# Reshaping a minibinder against phosphomannomutase CpsG

The target is bacterial phosphomannomutase CpsG.

Target sequence: MAILTAVSCLTKKGQFIEGYYIVGLLAEAFLEKNPGAKIIHDPRLSWNTIDVVTAAGGTPVMSKTGHAFIKERMRKEDAIYGGEMSAHHYFRDFAYCDSGMIPWLLVAELVCLKGKTLGELVRDRMAAFPASGEINRKLAHPVEAINRVEQHFSREVLAVDRTDGISMTFADWRFNLRSSNTEPVVRLNVESRGDVQVMVIHTQEILSILTS

Starting binder: MIDAERVIREFVRELRRRPKLLDKLSVDQLVEILSFFYEQALREEMKPGETSEEEISERVADFEEEAREALEELKRRHSGGGGPDPLFDDDDDD

Computed backbone of the complex, before any changes:
């Protein structure tokens, strides 16, 4: 604990906490008060949210990203909460409005309940499911680059999902890769199970293929 | 752009309504939570490459200092026994 804190201080910039982990914390906080509820989450980074929701007795439901898609899916499923890694949070009981105060109060209650600081809670989740965060690359031919990545992993992949771009799942890691509709930009998100080096190595591998 | 002073005022207002939460969490814990969400919101409003990591760190540090001051004042009024009722002090603004 002290060693990890010292390393964070030595990086000078501190360690940015991805919104992905906040979605998990908020989902857990909602499930403390709403046993068995459904939680809408996005497909870019999913394993931490699924793990937290399932462990809390809830039902995780994946939706395509975007305000309209998430609200529509929440209504269909009667989901109590929906969250995106982009810091958009949707609450059934507040007309699906993003409210700045609701997330903070729920996390505060969770911190009290768990007896851990917020930093300790986030660190535990980051260690369990290391994630790259969203990495953007400007490319001359984004679609061709994505196809190269898909072809490269086609023999090894265990599952493919196309809810939003392409997601490919392996035994201990997965990624989501999508292109921008308006810019020649590819967006990459990678996560692993319990091993930050698996996440880092595959992130570097994919970035190399994208730029080849 | 997210308004740090407004965010702090709203958080303080909501905490006044929740004395058990205010009793159970230290100022350090509350600043950590509020700063965590402030930084996330700040980064989501900024386009990649438009704001340096140093500028973000400076804004977060300034936010933390202001948040800490406000929360320490709230704690003093709450635990002082004879202080003004937080719910009525802010709601009587004319």
């Amino acid at each position: 604990m002290a060693i990890l804190t010292a390393v964070s201080c030595l990086t000078k910039k501190g360690q940015f906490i991805e919104g992905y982990y906040i979605v998990g914390l908020l989902a857990e906080a909602f499930l403390e008060k709403n046993p068995g509820a459904k939680i809408i989450h996005d497909p870019r980074l999913s394993w931490n949210t699924i793990d937290v929701v399932t462990a809390a007795g809830g039902t995780p439901v994946m939706s395509k990203t975007g305000h309209a898609f998430i609200k529509e899916r929440m209504r269909k499923e009667d989901a109590i909460y929906g969250g995106e890694m982009s810091a958009h949070h949707y609450f059934r009981d507040f007309a699906y409005c993003d409210s700045g105060m609701i997330p903070w109060l729920l996390v505060a209650e969770l911190v009290c309940l768990k007896g851990k600081t917020l930093g300790e809670l986030v660190r535990d989740r980051m260690a369990a499911f290391p994630a790259s965060g969203e990495i953007n690359r400007k490319l001359a031919h984004p679609v061709e680059a994505i196809n190269r990545v898909e072809q490269h992993f086609s023999r090894e992949v265990l599952a493919v999902d196309r809810t939003d771009g392409i997601s490919m799942t392996f035994a201990d890691w997965r990624f989501n890769l999508r292109s921008s509709n308006t810019e020649p930009v590819v967006r990459l998100n990678v996560e692993s199970r319990g091993d930050v080096q698996v996440m880092v190595i595959h992130t570097q591998e994919i970035l190399s293929i994208l730029t080849s | 752009m997210i308004d740090a002073e407004r965010v702090i005022r709203e958080f303080v207002r909501e905490l006044r309504r929740r004395p058990k939460l205010l009793d159970k969490l230290s100022v350090d814990q509350l600043v950590e939570i509020l700063s965590f969400f402030y930084e996330q919101a700040l980064r989501e409003e900024m386009k990649p490459g438009e704001t340096s990591e140093e500028e973000i760190s400076e804004r977060v540090a300034d936010f933390e200092e202001e948040a800490r001051e406000a929360l320490e004042e709230l704690k003093r009024r709450h635990s002082g026994g004879g202080g003004p009722d937080p719910l009525f002090d802010d709601d009587d603004d004319d």

All structures here are computed, and every verdict on binding is a prediction drawn from a modeled interface, not a measurement.

## Round 1

R18->M + E53->D comes out far behind the starting binder in the prediction. In that first parent, loop residue R18 rests against the target's L105, while E53 makes no lasting contact. The variant cannot be placed reliably, so the cause is unclear, and it is dropped.

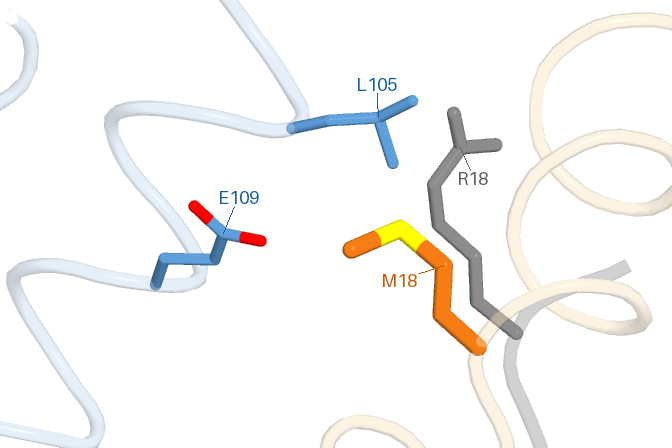
R18->M near the target's L105 and E109, with the old side chain gray, the new one orange and target residues blue. The close-ups each come from a single predicted structure, whose polar contacts are dashed; only those that persist from model to model count as bonds in the text.

## Round 2

E10->I + E44->F is expected to reduce affinity sharply. In the parent, E10 grazes the target's M101 and E44 meets its S86. Both replacements trade a charge for a hydrophobic group, but no dependable complex emerges to show which is responsible. The parent stays.

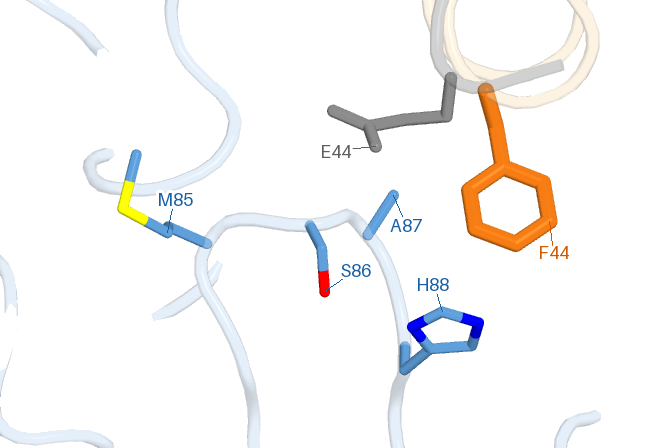
E44->F, overlaid on the parent's pose, near the target's S86 and A87.

## Round 3

With L25->Y + F36->Y, the design falls well behind in the prediction. Loop residue 25 exchanges the target's V111 for E109. On helix 3, Y36 gains a hydrogen bond to the target's I17 backbone, but the binder's E32 loses its bond to G119. Two bulky tyrosines may crowd this surface, and neither is kept.

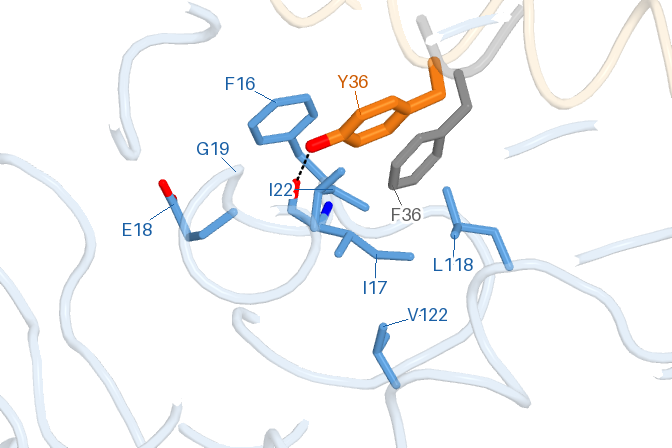
F36->Y among the target's F16, I17, I22 and L118.

## Round 4

F37->W + S57->R is expected to reduce affinity and is set aside. F37 lies against the target's I22, P103, W104 and V107, whereas the larger W37 reaches only G100 and W104, suggesting a poorer fit. Position 57, on helix 4, loses a faint contact with the target's K13.

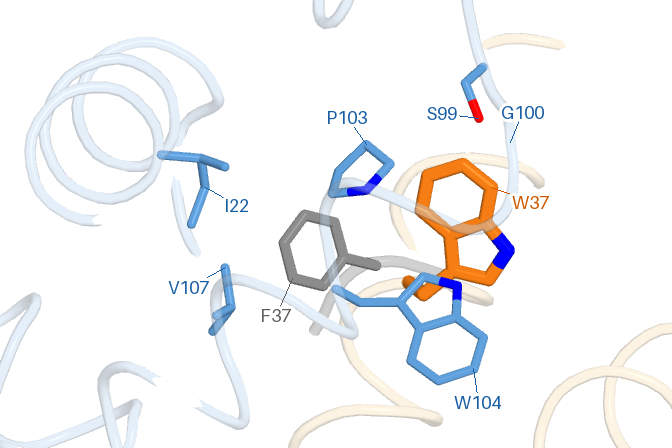
F37->W beside the target's I22, G100, P103, W104 and V107.

## Round 5

L25->I + F36->A comes out ahead in the prediction and becomes the parent. I25 keeps the target's A108 and C112, while the binder's Q29 takes over V111. A36 gives up the ring's contacts with the target's I17 and I22, only brushing F16 and L118, and the binder's P48 now reaches N136. Removing bulk may let helix 3 settle better, though neither replacement is tested alone.

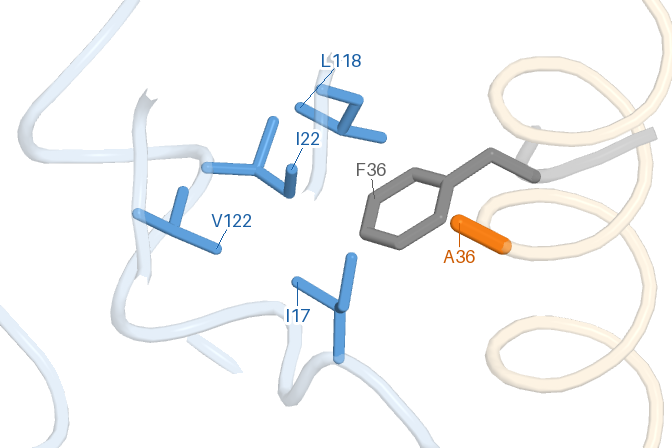
F36->A near the target's I17, I22 and L118.

## Round 6

R43->L + E65->R trails the new parent in the prediction and is not adopted. Position 43 on helix 3 still touches the target's F16, and position 65 has no stable contact either way. However, the binder shifts, and its Q40 loses both the target's A87 and a hydrogen bond to the G19 backbone, which may explain the decline.

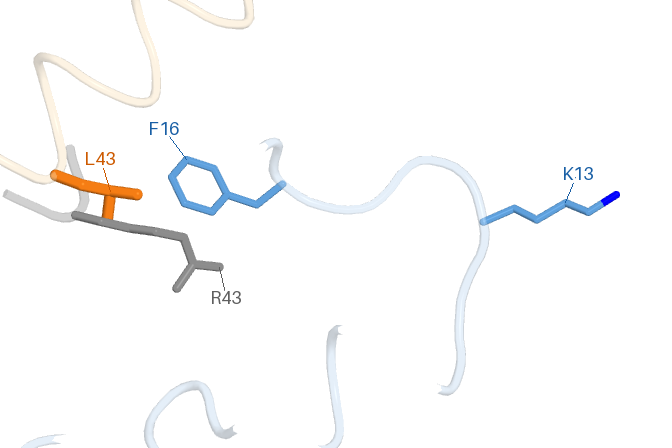
R43->L beside the target's K13 and F16.

## Round 7

A large drop in affinity is expected from A36->L + E44->D, so the parent stands. L36 contacts the target's F16, I17 and W104, but the shorter D44 hardly reaches S86. The binder also loses Q40's bond to G19 and P48's contact with N136. Extra bulk at 36 may gain local contacts while unseating the rest of the helix.

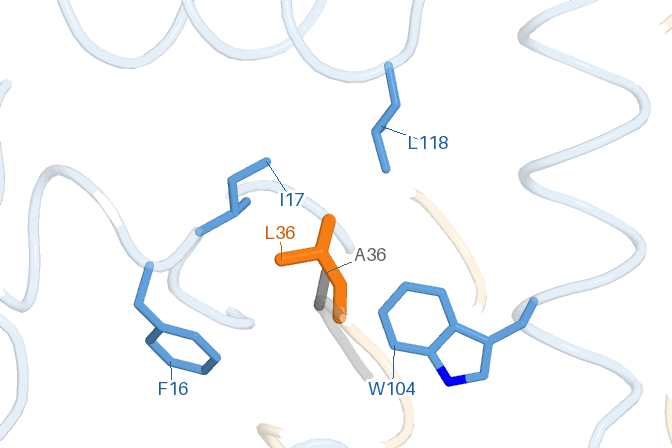
A36->L among the target's F16, I17, W104 and L118.

## Round 8

E32->H + R43->W lands far behind in the prediction and is discarded. On helix 3, the E32 carboxylate suits the backbone NH groups of the target's L118 and G119; histidine still touches L118 but forms neither hydrogen bond. W43 stays against the target's F16, yet the binder's Q40, E44 and P48 all lose interactions, suggesting a wider loosening.

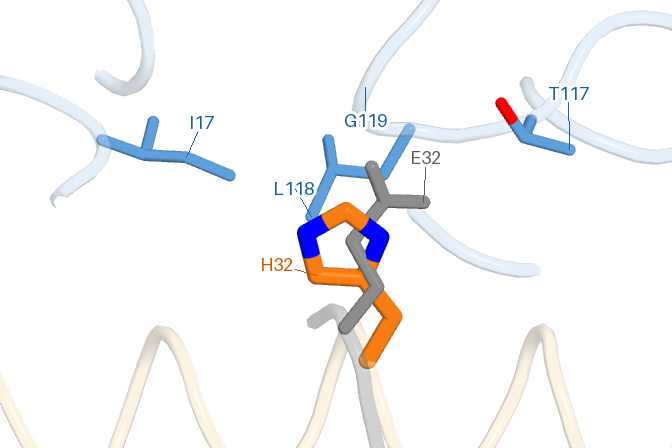
E32->H near the target's T117, L118 and G119.

## Round 9

Q40->N + E44->L is expected to enhance affinity, and the pair is carried forward. The shorter N40 lets go of the target's A87, keeps F16 and the G19 backbone bond, and adds a bond to the I17 backbone. One turn along helix 3, L44 meets the target's S86 without bringing a charge. Either the added bond or the neutral contact could account for the gain.

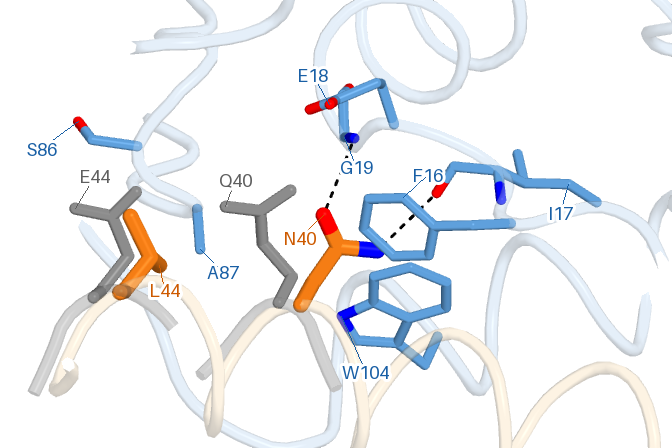
Q40->N + E44->L near the target's F16, I17, G19, S86 and A87.

## Round 10

F11->I + F37->V puts the design far behind this parent in the prediction and is rejected. F11 on helix 1 covers the target's M101 and L105, and F37 now covers M101 and W104. Smaller, branched side chains plausibly leave this hydrophobic patch underfilled, although the variant's placement is too uncertain to tell.

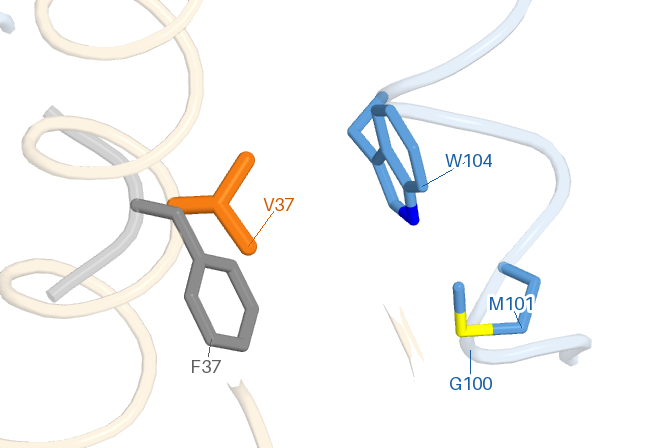
F37->V near the target's G100, M101 and W104.

## Round 11

E14->N + I33->V is expected to reduce affinity greatly, and neither replacement survives. Position 14 still meets the target's L105. I33 on helix 3 spans the target's W104, V107, A108, V111 and L118, but valine, just one carbon smaller, retains only V107. That lost hydrophobic packing is the likelier cause.

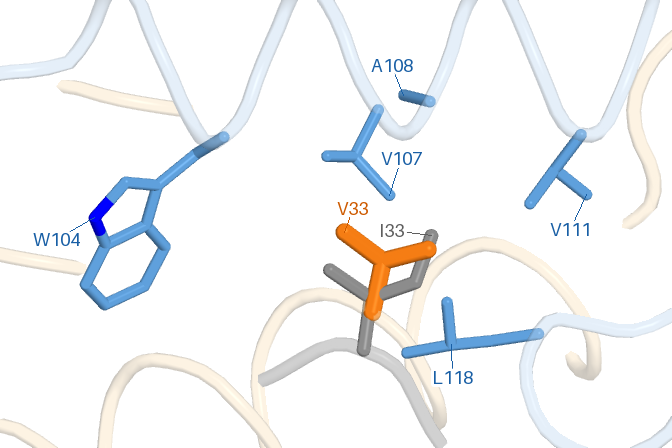
I33->V among the target's W104, V107, A108, V111 and L118.

## Round 12

V7->W + F37->Y comes out behind in the prediction, leaving the parent in place. On helix 1, W7 loses valine's marginal contact with the target's M101, and the binder's F11 slips off L105. Y37 keeps the target's W104 but not M101. Coverage of the hydrophobic patch seems thinner, though either replacement could be responsible.

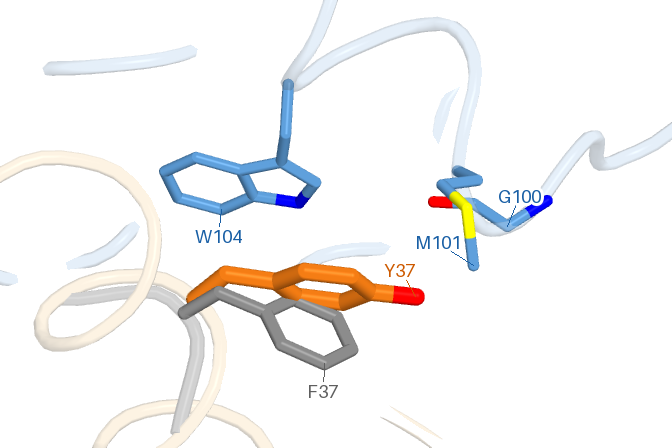
F37->Y beside the target's G100, M101 and W104.

## Round 13

For L21->R + E39->F, the expected reduction in affinity is large. L21 on helix 2 lies across the target's A108, E109 and C112; arginine keeps only E109. F39 still touches the target's F16, but the binder moves, pulling its N40 and R43 off that ring. New salt bridges to the target's E18 and E183 apparently cannot make up for the lost packing, and the parent remains.

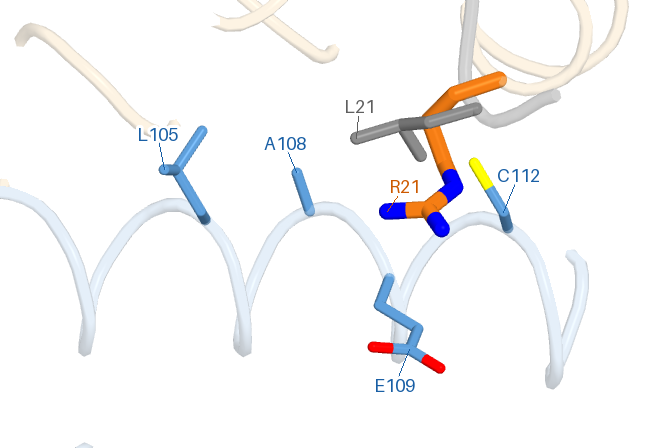
L21->R near the target's A108, E109 and C112.

## Round 14

F37->Y + N40->Q finishes about level in the prediction and does not displace the parent. Y37 holds both the target's M101 and W104. Q40 regains the target's A87 but forms neither of asparagine's backbone bonds. Those bonds therefore seem dispensable in this combination, a caution against crediting round 9 to N40 alone.

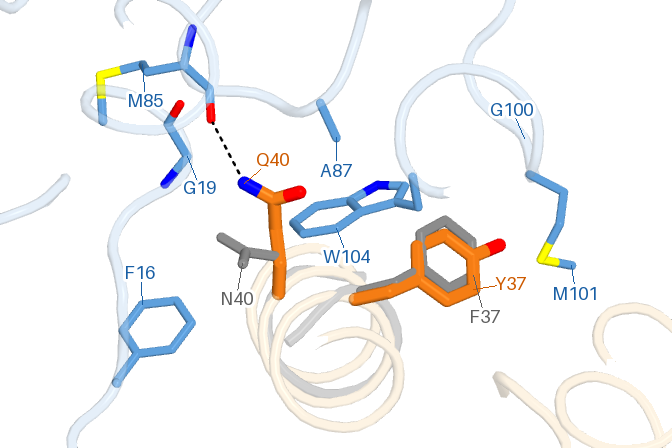
F37->Y + N40->Q near the target's F16, G19, A87, M101 and W104.

## Round 15

V12->I + F37->Y is expected to leave affinity about unchanged, and the parent is retained. Position 12 makes no persistent contact, and Y37 lies against the target's G100 and W104. Tyrosine thus appears tolerable at 37, which points toward V7->W as the liability in round 12.

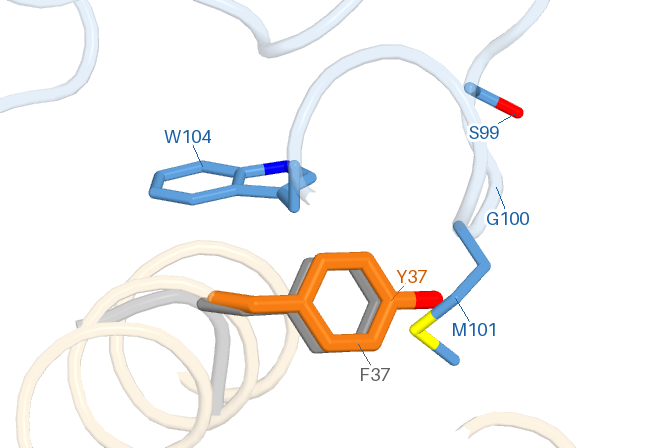
F37->Y near the target's S99, G100, M101 and W104.

## Round 16

E32->H + N40->V ends up far behind in the prediction and is abandoned. The parent uses these side chains to hydrogen-bond with the target's backbone, E32 at L118 and G119, and N40 at I17 and G19. Valine has no polar group to offer, and H32 missed its bonds in round 8. Losing both anchors may be why no convincing binding pose is found.

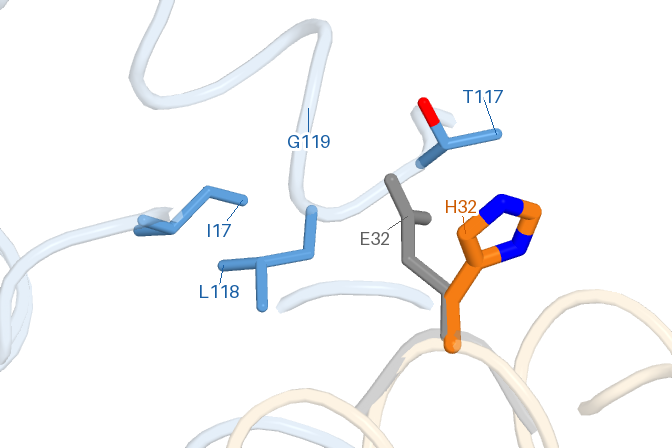
E32->H, superimposed on the parent's pose, near the target's L118 and G119.

## Round 17

Little change in affinity is expected from L15->A + E39->N, so the parent stays. A15 on helix 1 nearly loses the target's L105, but the binder's R18 picks it up. N39 keeps the target's F16, suggesting that a charge is unnecessary there. Contacts gained at the target's I102 and A87 may offset those lost at V111 and C112.

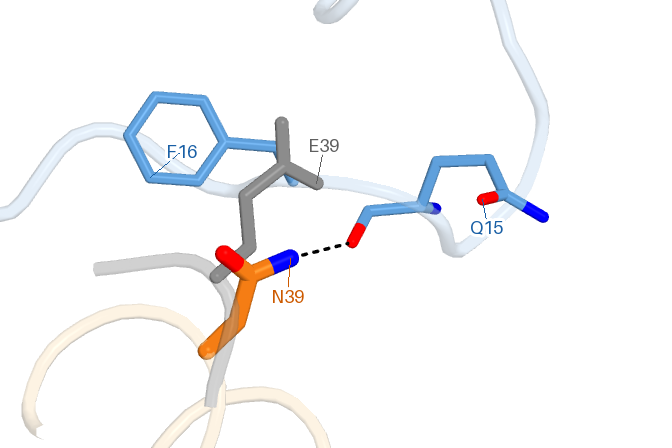
E39->N beside the target's Q15 and F16.

## Round 18

R43->S + P48->E falls behind in the prediction and is not kept. S43 still touches the target's F16, while E48, in the loop after helix 3, loses proline's contact with the target's N136. That loss, or greater loop flexibility without proline, could contribute, as could the missing arginine.

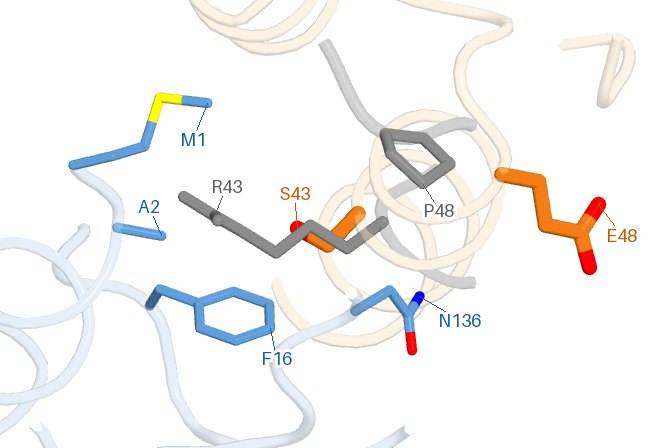
R43->S + P48->E near the target's F16 and N136.

## The resulting design

The best design is the parent from round 9, carrying L25->I + F36->A + Q40->N + E44->L. It comes out far ahead of the starting binder in the prediction, with a confidently modeled interface.

Final binder: MIDAERVIREFVRELRRRPKLLDKISVDQLVEILSAFYENALRLEMKPGETSEEEISERVADFEEEAREALEELKRRHSGGGGPDPLFDDDDDD

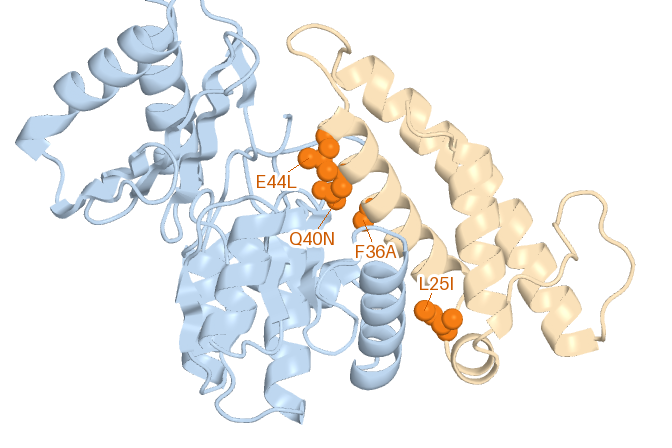
The final complex, with the target pale blue, the binder pale orange and side chains that differ from the start as orange spheres.

## What this target wants

The predictions favor hydrophobic coverage of the target's helical surface from M101 to C112. On the binder, that means isoleucine at 33, phenylalanine at 11, phenylalanine or tyrosine at 37, and aliphatic residues at 21 and 25. Position 36 does best small, with alanine ending up against the target's W104.

Around this core, they favor the binder's E32 for the target's L118 and G119 backbone, an amide at 40 near G19, and leucine at 44 against S86. The binder's R43 and P48 are worth retaining, while 15 and 39 appear more forgiving.

Because replacements come in pairs, individual effects remain inferences. With that caveat, the predictions argue against shrinking 33 or 37, putting tryptophan at 37, adding bulk at 36, charging 21 or placing histidine at 32. A new hydrogen bond or salt bridge is no guarantee of a predicted gain when the binder loses its fit elsewhere.